The target is a YlxR domain-containing protein from Negicutes-class bacteria, more precisely the Negativicutes. The site consists of a helix near its C-terminus, the loop that follows, and a neighboring strand. The binder is an antibody Fv. All structures and changes in binding described here are computed predictions, not experimental observations.

Target sequence: MKGQKNIPERMCLGCRTVHPKKDMIRVVRSPENVYSVDMTGKSPGRGAYICRNEECFRRAEKEHGFERAFKSKMEVAIYETLRKEIFQDEVASKES

Starting design: VH: QVQLQESGPGLVKPSETLSLTCTVSGFSVSGYNLHWVRQAPGKGLEWLGVINSSGKTKYNTPFTSRLTISVDTSKNQFSLKLSSVTAADTAVYYCARKAIGEDIHWGQGTLVTVSS VL: EIVLTQSPDFQSVTPKEKVTITCRASQSVLLLLHWYQQKPDQSPKLLIKHARLLESGIPSRFSGSGSGTDFTLTINSLEAEDAATYYCQQSDNYPWTFGQGTKLEIK

Here is the predicted structure of the unmutated complex.
Amino acid sequence: MKGQKNIPERMCLGCRTVHPKKDMIRVVRSPENVYSVDMTGKSPGRGAYICRNEECFRRAEKEHGFERAFKSKMEVAIYETLRKEIFQDEVASKES
Amino acid sequence: QVQLQESGPGLVKPSETLSLTCTVSGFSVSGYNLHWVRQAPGKGLEWLGVINSSGKTKYNTPFTSRLTISVDTSKNQFSLKLSSVTAADTAVYYCARKAIGEDIHWGQGTLVTVSS
Amino acid sequence: EIVLTQSPDFQSVTPKEKVTITCRASQSVLLLLHWYQQKPDQSPKLLIKHARLLESGIPSRFSGSGSGTDFTLTINSLEAEDAATYYCQQSDNYPWTFGQGTKLEIK
């Protein structure tokens, strides 16, 4: 269809609605089975997407959405690390 | 190709202001947290501070009164000013960039000597 | 401020040996612990990110393990080119902090 760009979309694991990939956080399970946040879209591995808000992350975690998408159990430290990388505003943190 | 390059005077007199610029290529400064780190000769690495894409800064506690980090998006550069320097500020200074989900990238480093 | 304490400070090692360097954090940093190699007159080079993920282009003889407060960098079968100073670094909270360094020499 001329005149419109195809914008890649994915379903958020939390709210289960479809959004443009550019508006979401990609969480990747690398070929070495290491989990990380990927904002470039270039990291190798299996990707899963969530909206950038804590409620969508919480729902995906509580309902085991990441574990289903990655077909693997995920330890608590992984969830806490991802949450901190995604939602902690490192520069806006309290100064004390 | 992501590259960061520090530049500035290699020699600064005591009590004056140390001034460095990090010139970047392969990315826009406006999308990243931009850091300064230093390493005194024979010593370990010391984080100095960060500026984010909205211009907010955080400085390591010993430097809060002397350090200014700023960004110039039109020149794709960010800079460091450290006032009232002493010999203890002699170090290799590194700039670095970090964004959520990306690896930190370091500059090459530049030696600044504080001496009369 | 999160203090990172490395052990040992210095080690003289023979090629082909297994080398273990530890990093202990004063409080949990989750998996936000990274390992760097630094050779004389060079900038730090990232080896291991997020405690366990080998950086692209880094030889597989390097590995990392741990979480929380206790972390280990391992070099299986040391090569002469691995003589360097190694640092751990945490990114869990500002200020970013580094371990004091571990210098490996070949002998």
């Amino acid at each position: 269809m001329k005149g419109q760009k195809n914008i890649p979309e994915r379903m958020c694991l939390g709210c289960r609605t479809v959004h443009p990939k550019k508006d979401m956080i990609r969480v990747v399970r690398s070929p070495e089975n290491v989990y990380s946040v990927d904002m470039t879209g270039k990291s190798p591995g299996r990707g899963a997407y969530i909206c950038r808000n804590e409620e969508c992350f919480r729902r995906a975690e509580k309902e085991h959405g990441f574990e289903r998408a990655f077909k693997s159990k995920m330890e608590v430290a992984i969830y806490e690390t991802l949450r901190k990388e995604i939602f902690q505003d490192e520069v806006a943190s309290k100064e004390s | 190709q992501v590259q960061l390059q520090e530049s500035g005077p290699g020699l600064v007199k005591p009590s004056e202001t140390l001034s460095l610029t990090c010139t970047v290529s392969g990315f826009s400064v406006s999308g990243y947290n931009l850091h300064w780190v230093r390493q005194a000769p024979g010593k370990g690495l010391e984080w100095l501070g960060v500026i984010n894409s909205s211009g907010k800064t955080k400085y390591n506690t010993p430097f809060t009164s002397r350090l200014t980090i700023s960004v110039d998006t039109s020149k794709n550069q960010f800079s460091l000013k450290l006032s009232s320097v002493t010999a203890a500020d002699t170090a290799v200074y590194y700039c670095a960039r970090k964004a959520i989900g990306e690896d930190i990238h370091w500059g090459q480093g530049t030696l600044v000597t504080v001496s009369s | 401020e999160i203090v990172l304490t490395q052990s040992p400070d210095f080690q003289s090692v023979t090629p082909k040996e297994k080398v273990t360097i530890t990093c202990r954090a004063s409080q949990s940093v989750l998996l936000l612990l990274h390992w760097y190699q630094q050779k004389p007159d060079q900038s730090p080079k990232l080896l291991i990110k997020h405690a366990r993920l080998l950086e692209s282009g880094i030889p597989s003889r390097f590995s990392g393990s741990g979480s929380g407060t206790d972390f280990t960098l391992t070099i299986n079968s040391l090569e002469a080119e691995d003589a360097a100073t190694y640092y751990c670094q945490q990114s869990d909270n500002y200020p970013w902090t580094f371990g004091q360094g571990t210098k490996l020499e070949i002998k």

Numbering runs sequentially along each chain. Binder residues are marked VH or VL, and unmarked residues belong to the target. Initially, VL CDR1 lies along the helix, VH CDR3 reaches Val37 and Met39, and VH CDR2 and VL CDR3 meet the loop at Val91. Each round modifies the working design, the best so far, and is compared with it.

Round 1 combines VH Ile100Trp/VL Leu32Gln. The isoleucine rests on Val37 and Met39, the leucine on Thr81 and Lys84. The pair comes out far behind in the prediction. No reliable complex emerges. An oversized ring or a polar amide in place of leucine could each spoil the packing, and their effects cannot be separated.

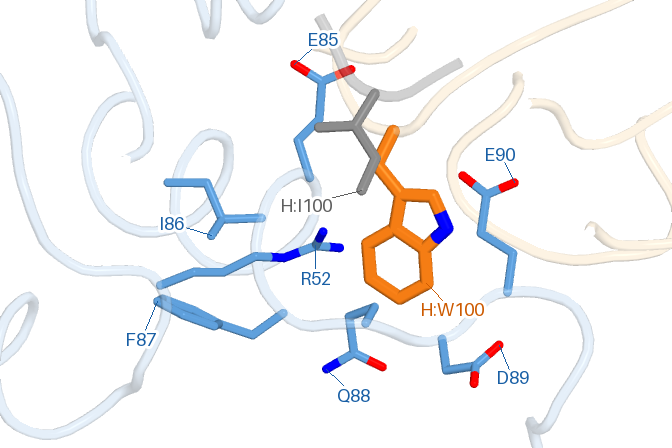
VH Ile100Trp laid onto the earlier pose, with the old side chain gray, the new one orange, and target residues including Glu85, Ile86 and Asp89 blue. Each close-up shows one of several predicted models, with close polar atoms joined by dashes; some don't hold up in repeat predictions, and the text doesn't count them.

Round 2 tries VH Glu102Asn, where the glutamate lies against Thr40. The replacement is computed to be favorable and enters the working design. The backbones of VH Asn102 and VH Gly101 now hydrogen-bond to Glu85, so the benefit may come from how the loop settles more than from the amide itself.

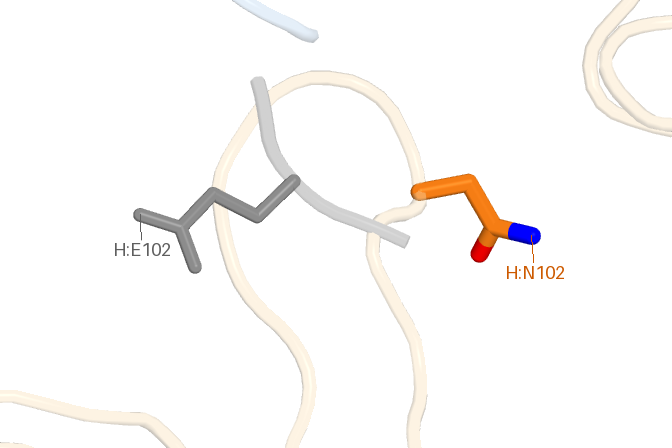
VH Glu102Asn, with the old binder laid onto the new pose and no target residue near enough to draw.

In round 3, VL Asp92Tyr replaces a residue that holds Lys84 through a salt bridge and a backbone hydrogen bond. It scores about level with the working design and is not kept. The backbone bond survives and the ring leans on Lys84, perhaps making up for the lost charge pair.

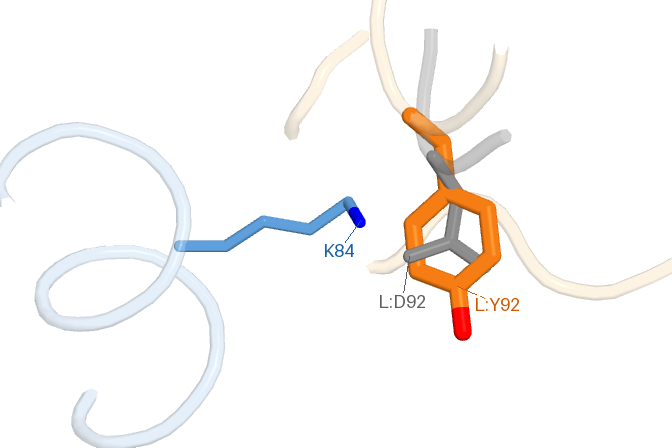
VL Asp92Tyr beside target Lys84.

Round 4 makes VL Leu31Thr/Leu32Lys. The first leucine covers Ile78 and Thr81, bonding to the latter through its backbone, and the second touches Thr81, Lys84 and Glu85. The variant is expected to be a much weaker binder. Its placement is uncertain, plausibly because both nonpolar contacts are given up and a positive charge arrives near Lys84.

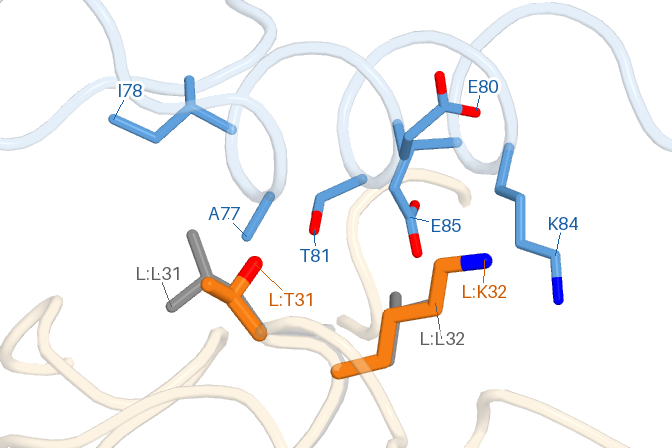
VL Leu31Thr/Leu32Lys laid onto the earlier pose, with target Ile78, Thr81, Lys84 and Glu85.

Round 5 joins VH Lys98Tyr with VL Val29Ile/Glu55Gln/Asp92Tyr. VH Lys98 and VL Asp92 form salt bridges with Glu85 and Lys84 respectively, while the other two have no lasting target contact. The set comes out ahead in the prediction, and all four are carried forward.

VH Tyr98 only grazes Glu85, VL Tyr92 lies against Lys84 with its backbone bond intact, and VL Ile29 and VL Gln55 stay off the interface. VH Ile100 gains packing against Glu85 and Ile86. Closer packing may outweigh the lost salt bridges, but no single replacement can be credited, and VL Asp92Tyr alone makes little difference.

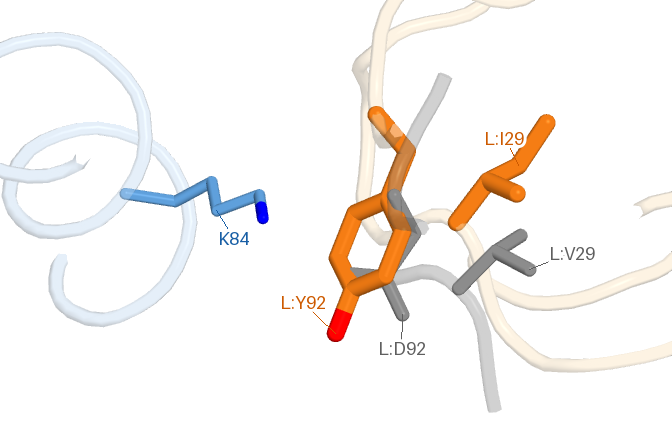
VL Val29Ile/Asp92Tyr, shown with target Lys84.

Round 6 tests VH Asn52Phe/Asn102Glu. The former asparagine sits against Val91 and the latter brushes Glu85. Predicted binding is essentially unchanged, so the working design stands. The binder shifts, bringing VH Phe52 onto Asp89 and VH Glu102 lightly against Met39 and Thr40. New backbone hydrogen bonds to Met39 and Gln88 may offset packing lost at Met39, Glu90 and Val91.

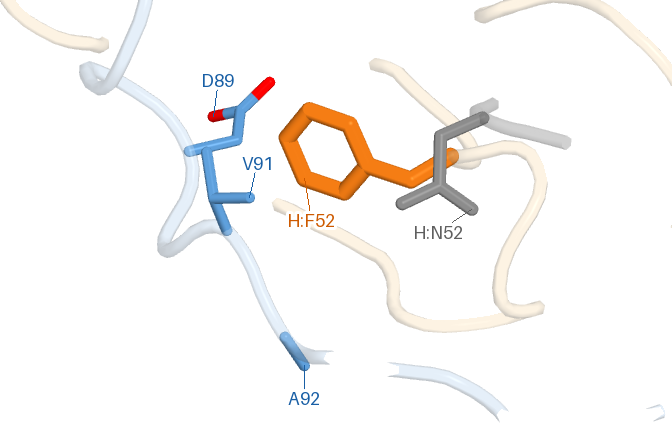
VH Asn52Phe with target Asp89, Val91 and Ala92.

Round 7 introduces VH Lys56His/VL Leu53His. The lysine skims Val91 and Ala92, and the leucine contacts Val34. The pair is computed to be roughly neutral and is set aside. The histidines settle against Val91 and Val34 respectively, suggesting that both positions tolerate some variety.

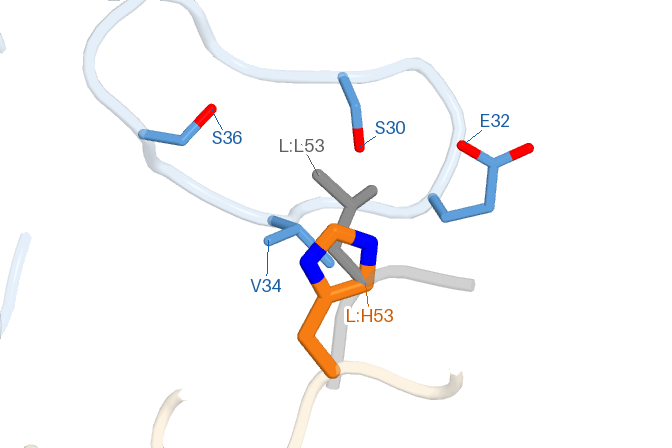
VL Leu53His near target Ser30, Glu32, Val34 and Ser36.

In round 8, VH Lys58Asn/VL Leu32His alters a lysine in faint contact with Glu90 and the leucine on Thr81 and Lys84. By the model, this variant is far less likely to bind. It finds no dependable position on the target. VL Leu32 is again replaced in a large loss, which suggests that the helix prefers an aliphatic partner there, although the replacement is not isolated.

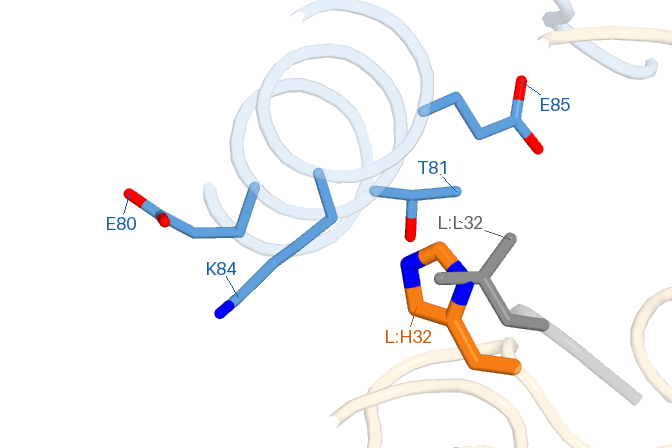
VL Leu32His with target Glu80, Thr81, Lys84 and Glu85.

Round 9 combines VH Ile100Trp with VL Leu30Lys/Leu31Val/Asn93Tyr. The isoleucine contacts Val37, Met39, Glu85 and Ile86, the leucines together cover Glu80 and Thr81, and the asparagine bonds to Lys84 and touches Glu90. The variant scores far below the working design. Without a trustworthy complex, the cause stays open, though tryptophan may crowd a space that suits isoleucine.

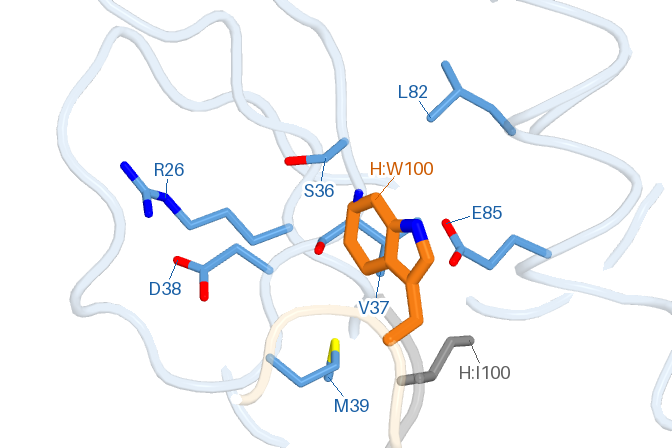
VH Ile100Trp laid onto the earlier pose, among target Val37, Met39, Leu82 and Glu85.

Round 10 makes VH Asn102Glu/VL Leu53Val. The asparagine has only a glancing contact with Glu85, and the leucine rests on Val34. The result is expected to be a stronger binder and becomes the working design. VL Val53 keeps the Val34 contact, VH Glu102 just reaches Thr40, and VL Leu31 gains Ala77.

The shorter valine might let the neighboring loop fit the helix better, but the contacts do not settle this. Restoring the glutamate undoes round 2, so the preference at VH position 102 may depend on the surrounding sequence.

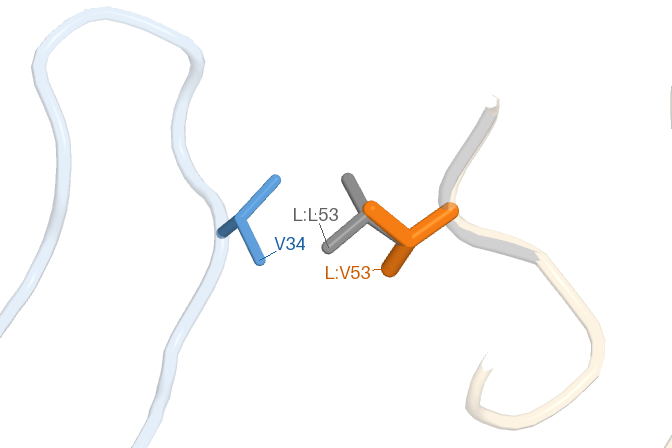
VL Leu53Val beside target Val34, with the old binder laid onto the new pose.

Round 11 tries VH Lys58Asn/Gly101Tyr. The lysine now forms a salt bridge with Glu90, and the glycine lightly meets Val37. The pair is computed to be strongly unfavorable. VH Tyr101 reaches Val37, Leu82 and Glu85, but the binder moves, losing the salt bridge, a hydrogen bond to Val91 and the contact between VH Ile100 and Met39. The ring's new packing apparently cannot repay those losses.

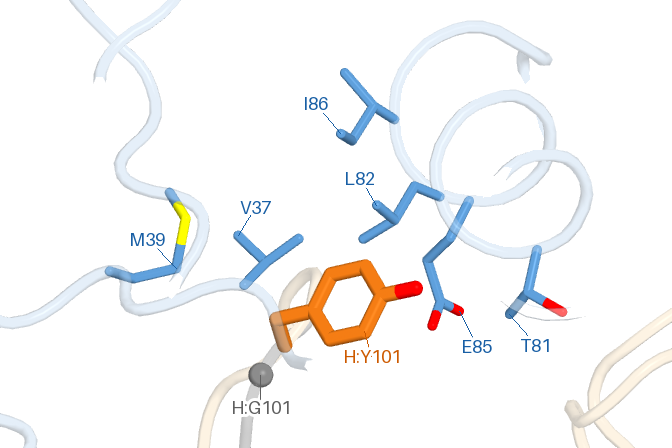
VH Gly101Tyr among target Val37, Met39, Leu82 and Glu85.

Round 12 tests VH Lys56Arg, whose lysine bonds to the Glu90 backbone and lies against Val91. The prediction hardly moves, and the lysine stays. Arginine retains the Val91 packing without the hydrogen bond, hinting that this bond contributes little.

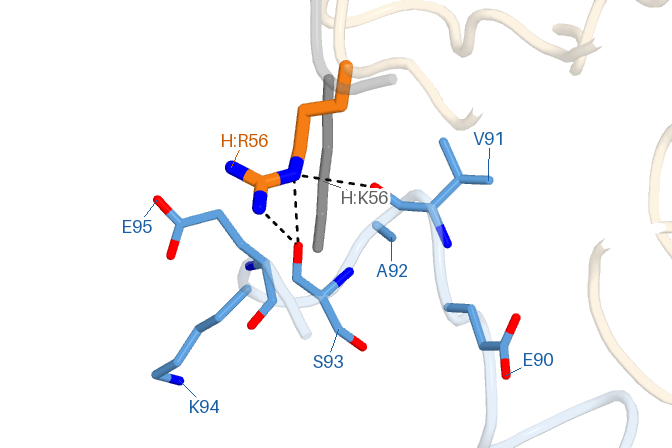
VH Lys56Arg beside the target segment from Glu90 to Glu95.

Round 13 joins VH Ile104Val with VL Val53Leu/Gln55Glu/Tyr92Phe. VL Val53 touches Val34, VL Tyr92 holds Lys84, and the others make no consistent contact. This variant comes out behind in the prediction. The new residues keep the same partners, but packing elsewhere is lost at Met39, Ala77 and Lys84. The effect may therefore be indirect, and cannot be assigned to one replacement.

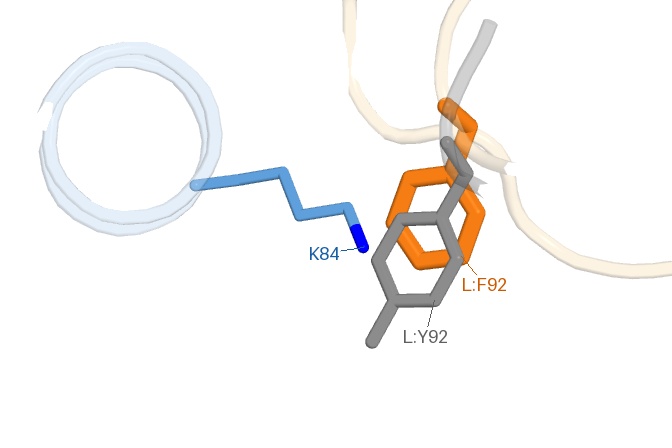
VL Tyr92Phe beside target Lys84.

In round 14, VL Arg52Tyr replaces the salt-bridge partner of Glu75. The variant is expected to be a weaker binder. Tyrosine makes only marginal contact with Ile78, and VH Asn52 loses its packing on Val91. Because this replacement comes alone, it supports the inference that a positive charge opposite Glu75 is useful.

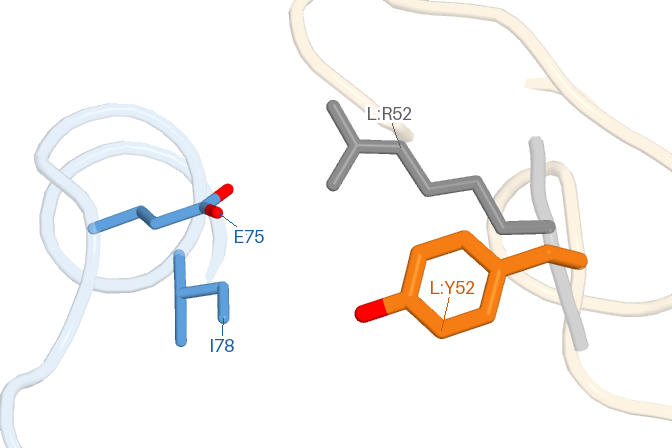
VL Arg52Tyr with target Glu75 and Ile78.

Round 15 makes VH Ile100Phe/VL Tyr92Phe. The isoleucine sits among Val37, Met39, Glu85 and Ile86, and the tyrosine against Lys84. The pair scores far below the working design. VL Phe92 preserves the Lys84 contacts, whereas VH Phe100 trades Met39 for Leu82 and VL His50 loses its hydrogen bond to Glu85. A poorly fitting ring at VH position 100 would agree with the tryptophan rounds, though VL Tyr92Phe also appears in round 13 and may share the cost.

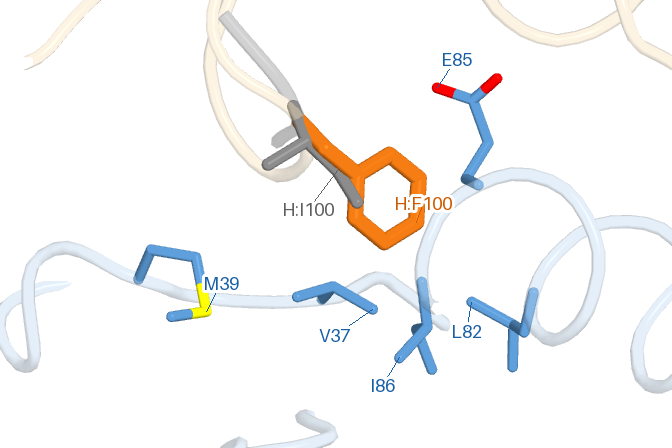
VH Ile100Phe among target Val37, Met39, Leu82, Glu85 and Ile86.

Round 16 combines VH Tyr32Lys with VL Leu31Thr/Arg52Gly/Tyr92Glu. VH Tyr32 has no regular partner, VL Leu31 covers Ala77, Ile78 and Thr81, VL Arg52 pairs with Glu75, and VL Tyr92 holds Lys84. Binding is much less likely, by the model. No clear arrangement is found, perhaps because helix packing and a useful salt bridge are removed together.

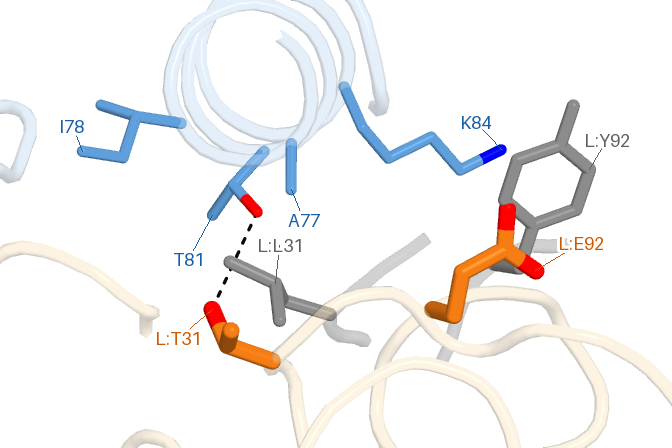
VL Leu31Thr/Tyr92Glu with target Ala77, Ile78, Thr81 and Lys84.

Round 17 tries VH Lys56Phe, at the lysine that meets Val91 and the Glu90 backbone. It comes out about even in the prediction and is not adopted. Like histidine and arginine, phenylalanine rests on Val91, so this contact seems to accept quite different large side chains.

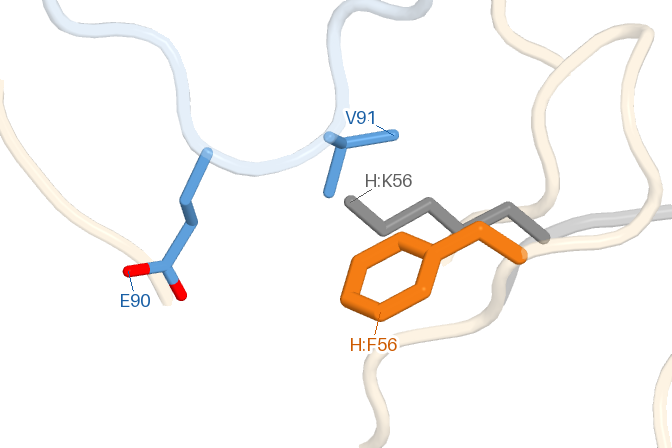
VH Lys56Phe with target Glu90 and Val91.

Round 18 joins VH Gly31Glu/Asn33Arg with VL Leu31Ala/Leu32Trp. The glycine grazes Ser93, the asparagine hydrogen-bonds to Asp89, and the leucines line the helix from Ala77 to Glu85. The set is computed to be highly unfavorable. The binder cannot be placed with confidence. Shrinking one leucine while enlarging its neighbor probably disrupts the fit, although the VH replacements may also contribute.

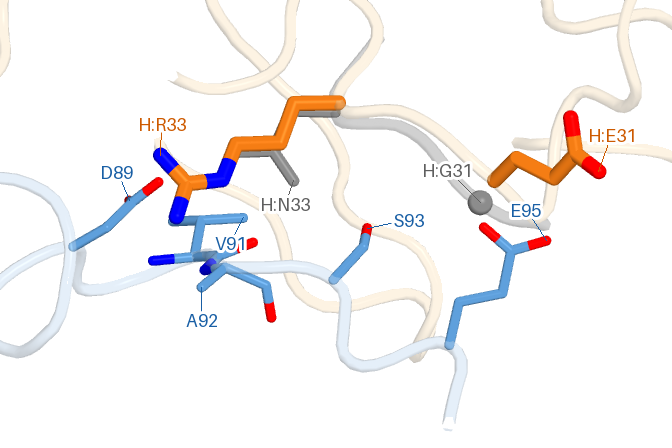
VH Gly31Glu/Asn33Arg laid onto the earlier pose, near target Asp89, Val91 and Ser93.

The best design overall is the one from round 10, which comes out far ahead of the start in the prediction and has a confidently modelled interface. It carries VH Lys98Tyr and VL Val29Ile/Leu53Val/Glu55Gln/Asp92Tyr, with VH Glu102 back as it began.

Final design: VH: QVQLQESGPGLVKPSETLSLTCTVSGFSVSGYNLHWVRQAPGKGLEWLGVINSSGKTKYNTPFTSRLTISVDTSKNQFSLKLSSVTAADTAVYYCARYAIGEDIHWGQGTLVTVSS VL: EIVLTQSPDFQSVTPKEKVTITCRASQSILLLLHWYQQKPDQSPKLLIKHARVLQSGIPSRFSGSGSGTDFTLTINSLEAEDAATYYCQQSYNYPWTFGQGTKLEIK

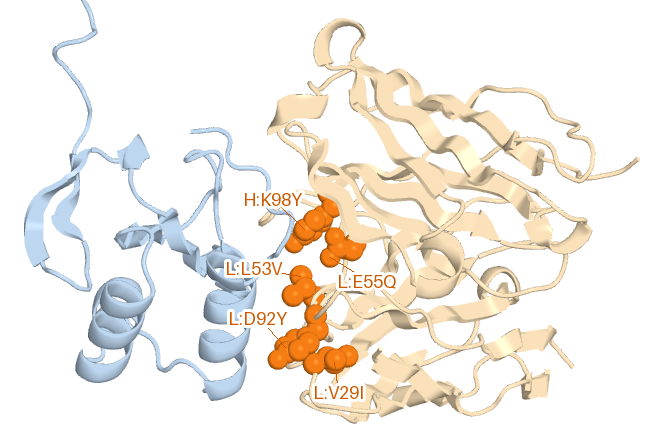
The whole final complex, with the target pale blue, the binder pale orange, and side chains that differ from the start as orange spheres.

The predictions favor an interface built on medium-sized aliphatic side chains: VL Leu30, VL Leu31 and VL Leu32 along the helix around Thr81, VH Ile100 among Val37, Met39, Glu85 and Ile86, and VL Val53 on Val34. Polar partners surround them. VL Arg52 supplies a positive charge for Glu75 and VH Lys58 one for Glu90, while VL His50 hydrogen-bonds to Glu85, VL Asn93 to Lys84, and VH Asn33 and VL Tyr94 to Asp89. VL Tyr92 holds Lys84 by its backbone and by packing. VH CDR2 covers Val91, with room for variety at VH position 56.

The predictions argue against aromatic rings at VH positions 100 and 101, polar or very differently sized residues at VL positions 31 and 32, and loss of VL Arg52. Only the last of these rests on a replacement tested alone, while the others are inferred from combinations.